Our target is the bacterial ribonuclease VapC: MVLVDTSIWIDFLQHPASQHADRLEDLIREHNRATVCGIILQEVLQGIRDRRSYTAAKERLTNLPYLDMNMQVYLEAASLYRSLRAQGITVPSADTSIAALAILNRIPLYTRDRHFGVIAELGGLVLYS

We start from this minibinder of 63 residues: MSSKEKFRAEKEAILAKVKEYKKARKDDDDDDDDDDEDDELINFLAGLIIFSLILAYAVYFNQ

Here is the predicted structure of the unmutated complex.
Amino acid sequence: MVLVDTSIWIDFLQHPASQHADRLEDLIREHNRATVCGIILQEVLQGIRDRRSYTAAKERLTNLPYLDMNMQVYLEAASLYRSLRAQGITVPSADTSIAALAILNRIPLYTRDRHFGVIAELGGLVLYS
Amino acid sequence: MSSKEKFRAEKEAILAKVKEYKKARKDDDDDDDDDDEDDELINFLAGLIIFSLILAYAVYFNQ
């Protein structure tokens, strides 16, 4: 299983011929290995203005494996955020929550957002290559 | 032909039809300047069609 971040979903939907789109397609097609979480669903869907496109994207994204947040994920996210702040680095709290989810589920995160590279330097987070 | 090769051929056919549709629309002399937003929407709809195709393959392959 691979947790697929918002940046990859947007690239796939806007540029389906791209290299990242090809890699995501292989993850889904071969063994349905792409998973989402609530924050990622929200971030992808909230940016879609056209009603028909919104409904179609929602139907497709909700057919994927889904990872739910719980108290332990948010406690880990808070710890990650505090560790980065101690080094003078601030990232969005949504990013630490997504990273914590991947860490606690022991799966790699597929992303183009460089914030996750910084988070991965703390250890624990594996980025999908 | 493998599942991967079949999917790629179908994806390429979809993208080729999208390109042909955009070209046919651009060849209309009446209004060229306002089509860029429509082109972005067409790309997005193509992405959604490809997404549906992949999901169908995932269900079939995982049986």

The site on VapC is mostly helical. It offers a hydrophobic patch that includes Trp9, Phe12, Leu13 and Ile28, an acidic stretch formed by Asp22, Glu25 and Asp26, and the long side chains of Arg29 and Arg60. The binder's first helix faces the acidic stretch, and its second lies across the patch. Every structure and binding effect we discuss is computed, not measured. Each candidate is built on the best design so far, which we call the baseline.

## Candidate 1: Leu41Ile

We begin in the binder's second helix, where Leu41 grazes the target's Ser53. In the Leu41Ile variant, the predicted interaction is about preserved. Isoleucine finds no lasting contact, and there is probably little to lose here. We keep leucine.

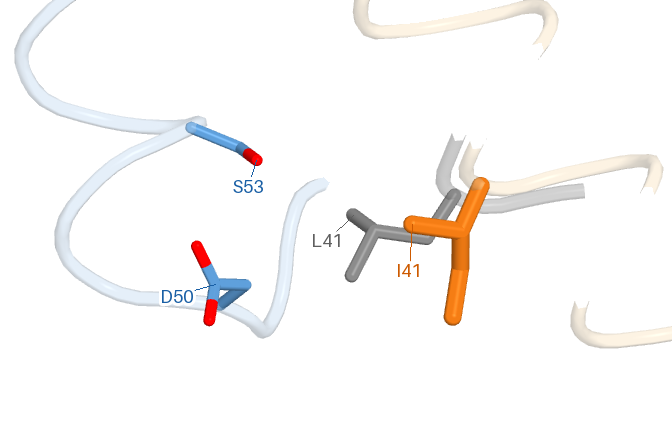
Leu41Ile, with the old side chain in gray, the new one in orange, and the target's Asp50 and Ser53 in blue. Here and below, any dashes link polar atoms that lie close in one sampled model; the text follows the consensus of the predictions, so the two can differ.

## Candidate 2: Lys11Val

Over in the first helix, Lys11 forms salt bridges with the target's Asp22 and Glu25 and hydrogen-bonds to the backbone of its Pro16. If we make Lys11Val, the binder is expected to bind worse. No reliable bound structure emerges, but a short, uncharged valine presumably cannot replace those polar links. Lysine stays.

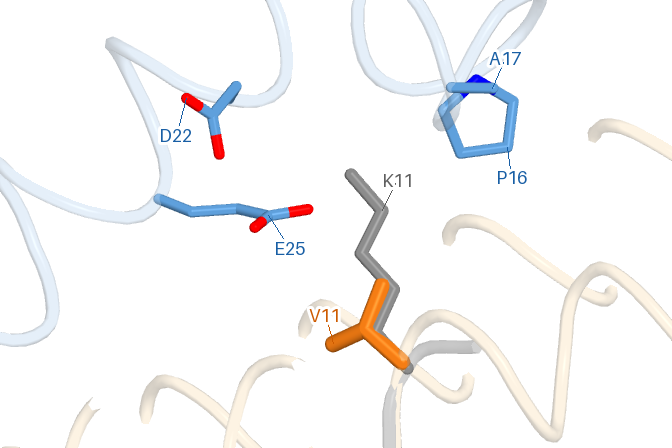
Lys11Val beside the target's Pro16, Ala17, Asp22 and Glu25.

## Candidate 3: Phe44Tyr

Phe44, in the second helix, rests against the target's Leu13, Ile48 and Ser53. Predicted binding by the Phe44Tyr variant trails that of the baseline, so we drop it. Its placement is uncertain, though the added hydroxyl may be costly to bury against largely nonpolar neighbors.

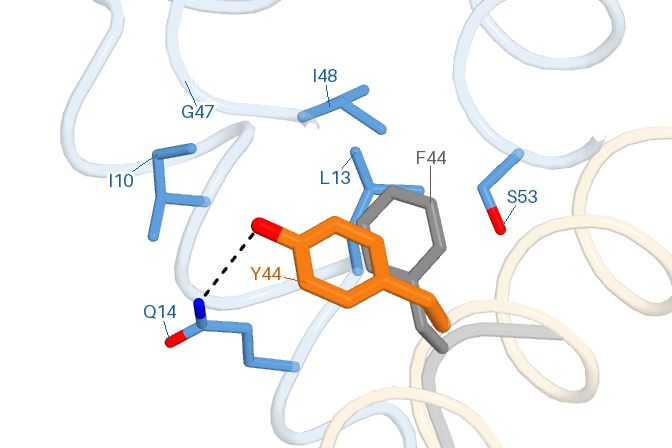
Phe44Tyr with target residues including Leu13, Ile48 and Ser53.

## Candidate 4: Phe51Tyr

Two turns along, the binder's Phe51 nestles among the target's Trp9, Phe12, Arg60, Leu61 and Leu64. In the Phe51Tyr variant, modelled binding is weaker than in the baseline. We have no trustworthy contacts to inspect, but a hydroxyl in this pocket would probably be crowded or lack a hydrogen-bond partner. We keep phenylalanine.

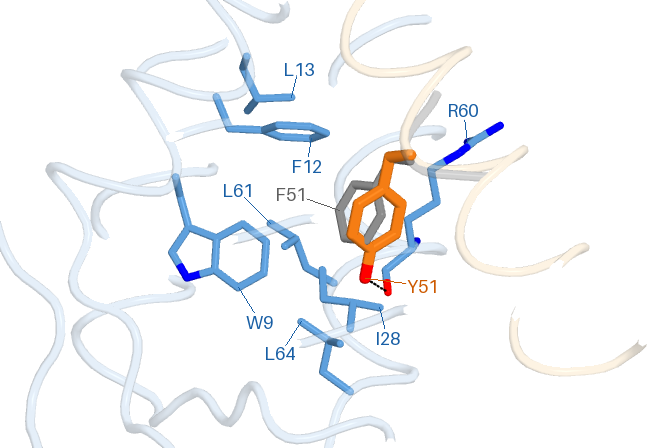
Phe51Tyr among target residues including Trp9, Phe12, Arg60, Leu61 and Leu64.

## Candidate 5: Arg8Asn

Now we make Arg8Asn in the first helix, where arginine forms a salt bridge with the target's Asp26. The predicted outcome for binding is essentially no change. Asparagine has no stable partner, which suggests that the bridge adds little, as often happens when water competes for the charges. The baseline stands.

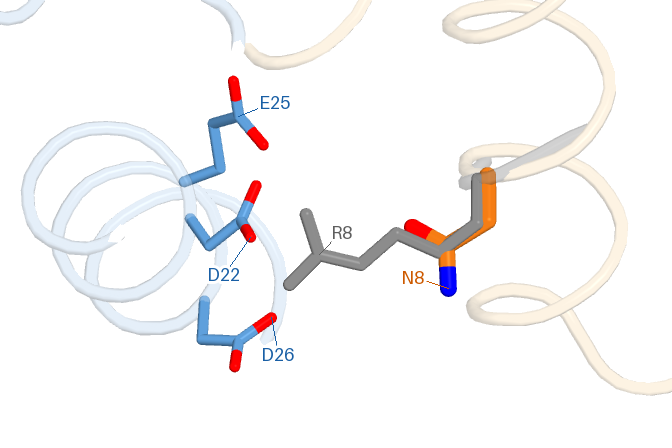
Arg8Asn opposite the target's Asp22, Glu25 and Asp26.

## Candidate 6: Tyr57Phe

Late in the second helix, Tyr57 leans on the target's Arg29. In the Tyr57Phe variant, the computed interaction holds about steady. Phenylalanine meets the same arginine, so the ring seems to supply this contact without help from the hydroxyl. We stay with tyrosine.

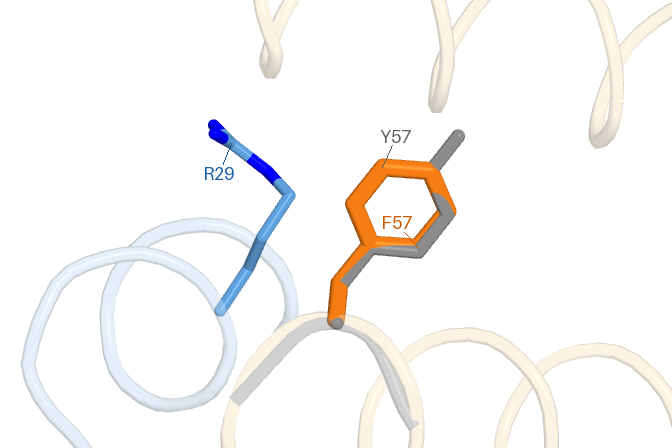
Tyr57Phe next to the target's Arg29.

## Candidate 7: Ala58Val

Next door, the binder's Ala58 touches the target's Ile28. With Ala58Val, the binder is predicted to bind about equally well. Valine keeps that contact and reaches the target's Asn32 too, but the extra touch appears to be worth little, and we leave it behind.

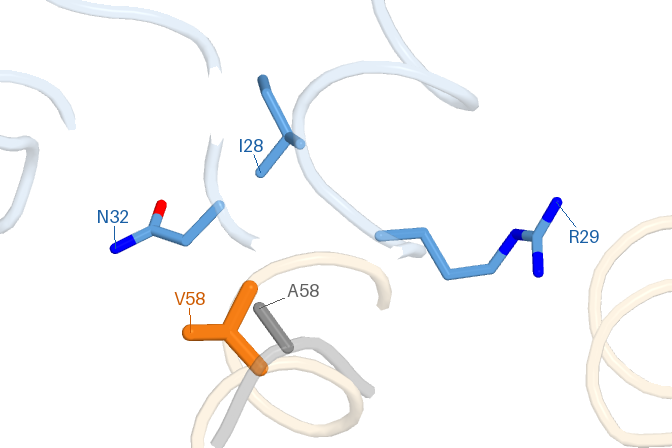
Ala58Val near the target's Ile28, Arg29 and Asn32.

## Candidate 8: Ile54Ala

Ile54, in the second helix, presses against the target's Phe12, Glu25, Ile28 and Arg29. Predicted binding by the Ile54Ala variant far surpasses that of the baseline.

Alanine itself retains only the contact with Ile28, but consider its neighbors. The binder's Ile50 now meets the target's Glu25, and the binder's Phe51 and Leu55 both reach the target's Ile28, while its Ala58 lets go of that residue. The likely explanation is that the bulky isoleucine props the helix away, and trimming it lets the surrounding side chains settle in. Alanine's preference for helices may also help. This becomes our baseline.

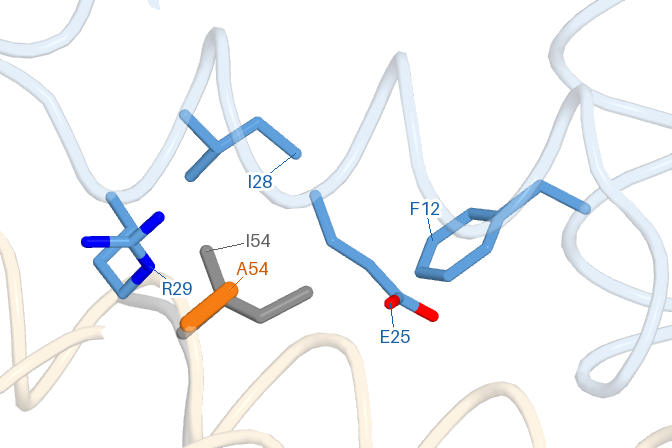
Ile54Ala facing the target's Phe12, Glu25, Ile28 and Arg29.

## Candidate 9: Ala58Pro

In this baseline, the binder's Ala58 sits against the target's Arg29. In the Ala58Pro variant, the predicted grip on the target is weaker. Proline only skims Arg29, and contacts around that arginine shift: the binder's Tyr57 and Val59 gain backbone hydrogen bonds and its Ala54 gains packing, while its Lys4 and Tyr57 lose packing. Proline lacks the amide hydrogen a helix needs, so distortion may outweigh the new bonds. Alanine stays.

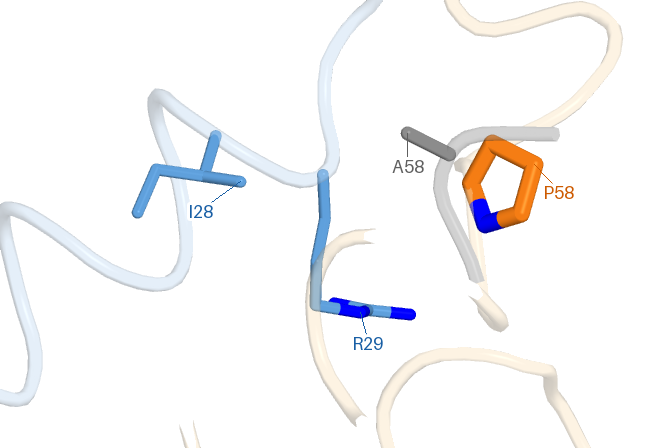
Ala58Pro beside the target's Ile28 and Arg29.

## Candidate 10: Ala58Gly

At the same position, Ala58Gly removes the methyl group that meets the target's Arg29. The computed outcome for binding is a decline, so we again keep alanine. Glycine merely brushes the target's Ile28 and Arg29. Like proline, it is a poor helix former, which suggests that helical stability matters here.

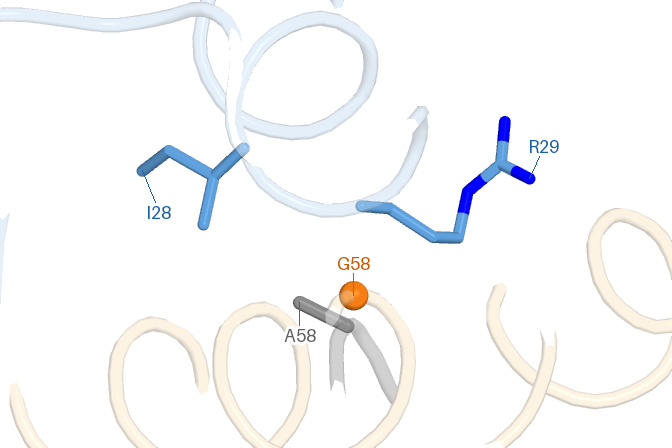
Ala58Gly with the target's Ile28 and Arg29.

## Candidate 11: Ala58Asn

Ala58Asn puts a polar amide where alanine touches the target's Arg29. In this variant, the modelled interaction is roughly maintained. Asparagine lies against the target's Arg29 and Asn32 and hydrogen-bonds to the arginine's backbone. Those gains may just offset its weaker preference for helices. We do not adopt it.

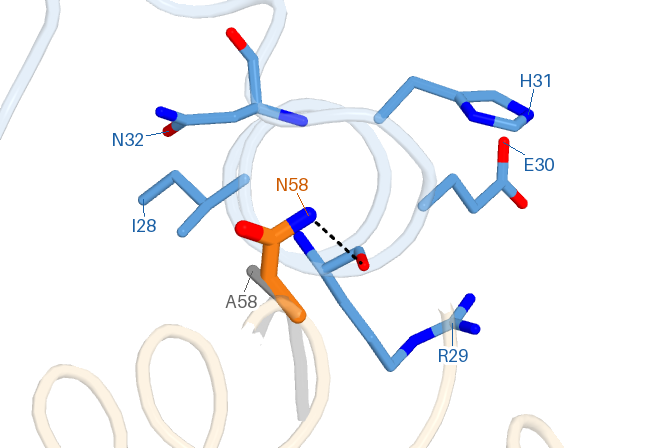
Ala58Asn alongside the target's Ile28 through Asn32.

## Candidate 12: Ile50Tyr

Ile50, in the second helix, fits against the target's Phe12 and Glu25. If we make Ile50Tyr, the binder is expected to bind far worse. The variant cannot be placed with confidence, so we can only infer that a long, rigid ring is too much for this space. Isoleucine remains.

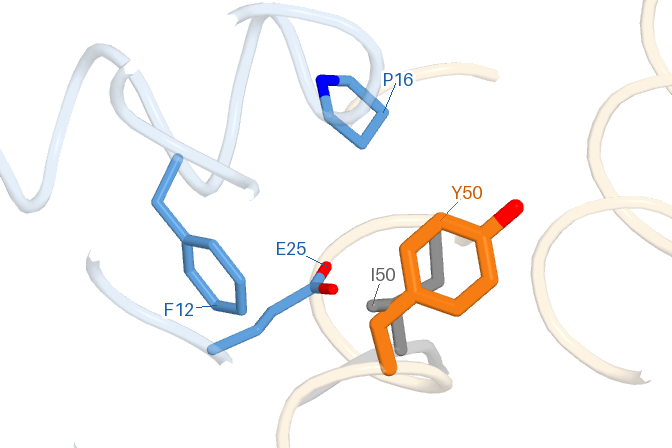
Ile50Tyr near the target's Phe12, Pro16 and Glu25.

## Candidate 13: Leu15Met

Back in the first helix, Leu15 contacts a target loop at Pro16 and Ala17. Predicted binding by the Leu15Met variant resembles that of the baseline. Methionine touches only the proline, so this spot seems not to demand an exact shape. We retain leucine.

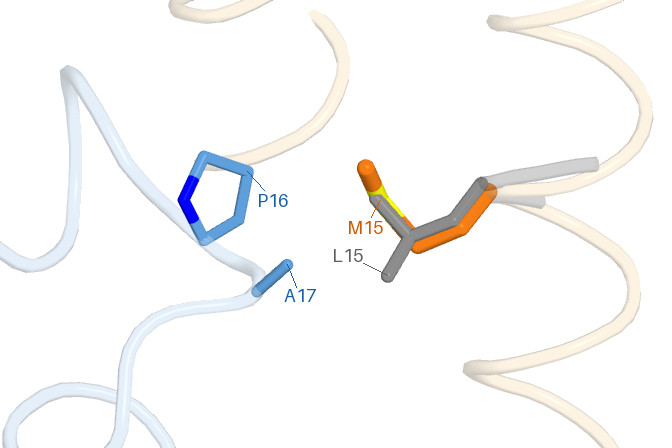
Leu15Met beside the target's Pro16 and Ala17.

## Candidate 14: Gly47Ala

Gly47, in the second helix, makes only glancing contact with the target's Phe12, Leu13 and Pro16. In the Gly47Ala variant, computed binding is stronger than in the baseline. The new methyl group settles against those same residues, although the binder's Leu48 loses touch with the target's Leu13. Alanine probably fills a small hydrophobic gap and steadies the helix as well. We carry this replacement forward.

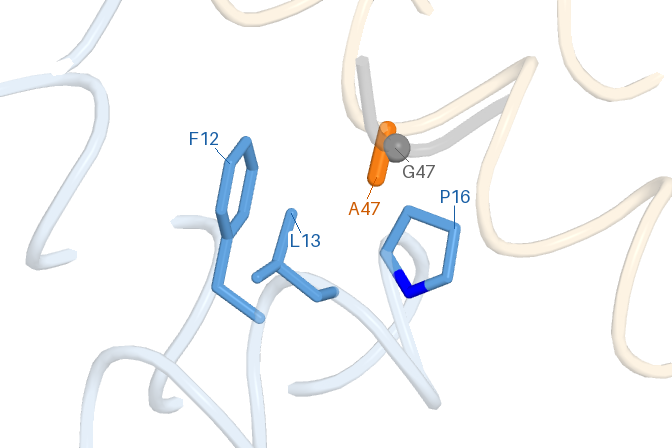
Gly47Ala facing the target's Phe12, Leu13 and Pro16.

## Candidate 15: Lys23Arg

We turn to Lys23Arg, at a first-helix position with no lasting target contact. The predicted result is no real change in binding. Arginine finds no partner either, and it keeps the positive charge, so the target probably senses little difference. The baseline is unchanged.

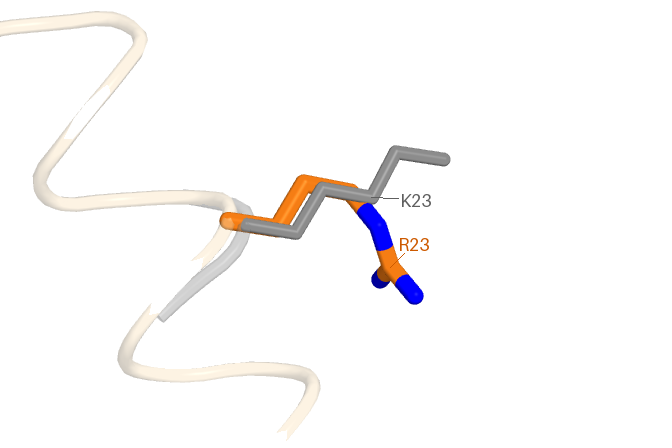
Lys23Arg, with no target residue close enough to be drawn.

## Candidate 16: Lys11Glu

Recall that the binder's Lys11 pairs with the target's Asp22 and Glu25 and bonds to its Pro16 backbone. In the Lys11Glu variant, the predicted interaction is greatly weakened. Glutamate still touches Glu25, but the polar links vanish, and a negative charge now sits beside both acids. The binder's Arg8 also comes close to the target's like-charged Arg29. Valine only removes the attraction, whereas glutamate likely adds repulsion. We keep lysine.

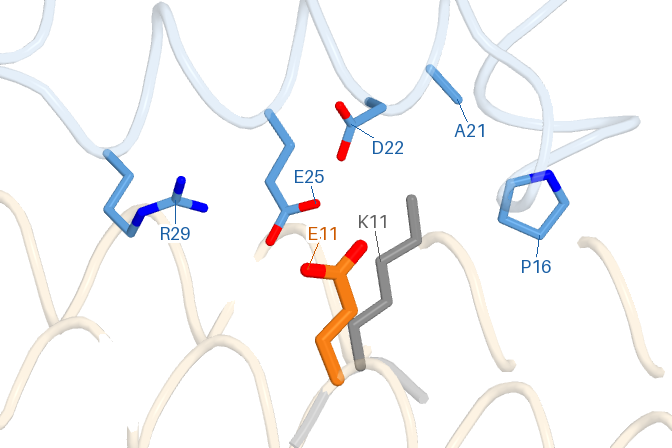
Lys11Glu with target residues including Pro16, Asp22, Glu25 and Arg29.

## Candidate 17: Leu45Gln

Leu45, in the second helix, just reaches the target's Ser53. With Leu45Gln, the binder is expected to bind about as well as before. Glutamine holds no steady contact, while the binder's Leu41 and Leu48 pick up the target's Asp50 and Leu13, respectively. The position seems peripheral enough to accept a polar residue, and we leave it as leucine.

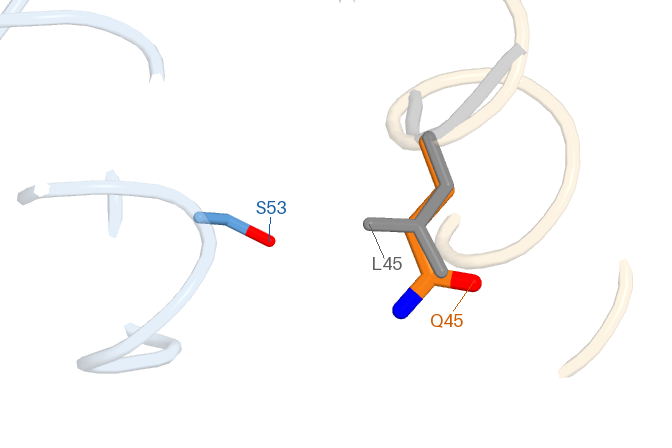
Leu45Gln near the target's Ser53.

## Candidate 18: Ala58Tyr

The binder's Ala58 now rests on the target's Arg29 and Asn32. Modelled binding by the Ala58Tyr variant is similar to that of the baseline. Tyrosine keeps those contacts and adds the target's His31, and the binder's Asn62 hydrogen-bonds to the backbone of the target's Glu30. This edge apparently has room for a ring without rewarding it, so alanine stays.

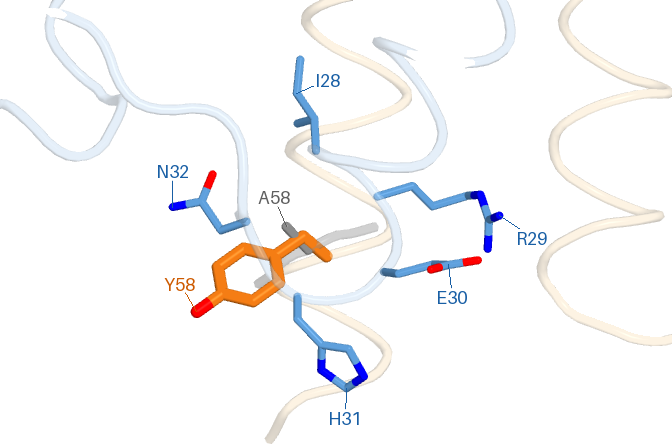
Ala58Tyr alongside the target's Ile28 through Asn32.

## What VapC wants from a binder

The best design carries Ile54Ala and Gly47Ala, has a confidently modelled interface, and is predicted to bind far better than our starting point. Here is its sequence: MSSKEKFRAEKEAILAKVKEYKKARKDDDDDDDDDDEDDELINFLAALIIFSLALAYAVYFNQ

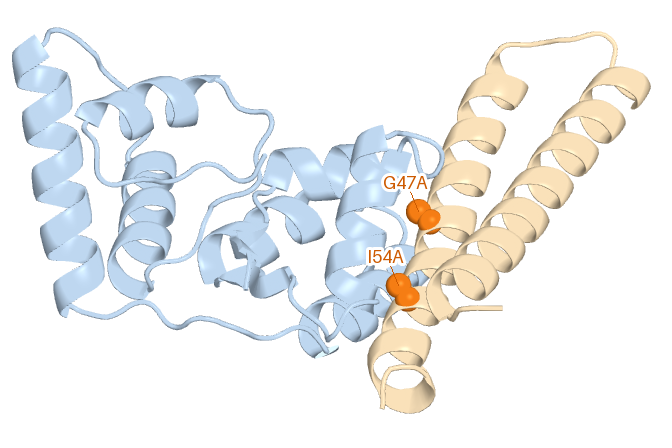
The final complex, with the target in pale blue, the binder in pale orange, and the side chains that differ from the start as orange spheres.

So what should we take away? The predictions favor a second helix whose nonpolar side chains are sized to the target's hydrophobic patch. That means phenylalanine at binder positions 44 and 51 and isoleucine at 50, with tyrosine best avoided at each. It also means alanine at 47 and 54, where glycine seems too small at the first and isoleucine too large at the second.

On the first helix, they favor the positive charge of Lys11 facing the target's Asp22 and Glu25. Valine does worse there, and glutamate far worse. By contrast, the salt bridge from the binder's Arg8 appears dispensable.

Binder position 58 accepts small, polar or aromatic side chains, but the predictions disfavor the helix breakers proline and glycine. The replacements tried at binder positions 15, 23, 41, 45 and 57 make little difference. For this target, the computed gains come from adjusting the fit at the center of the interface, while extra contacts at its edge add little.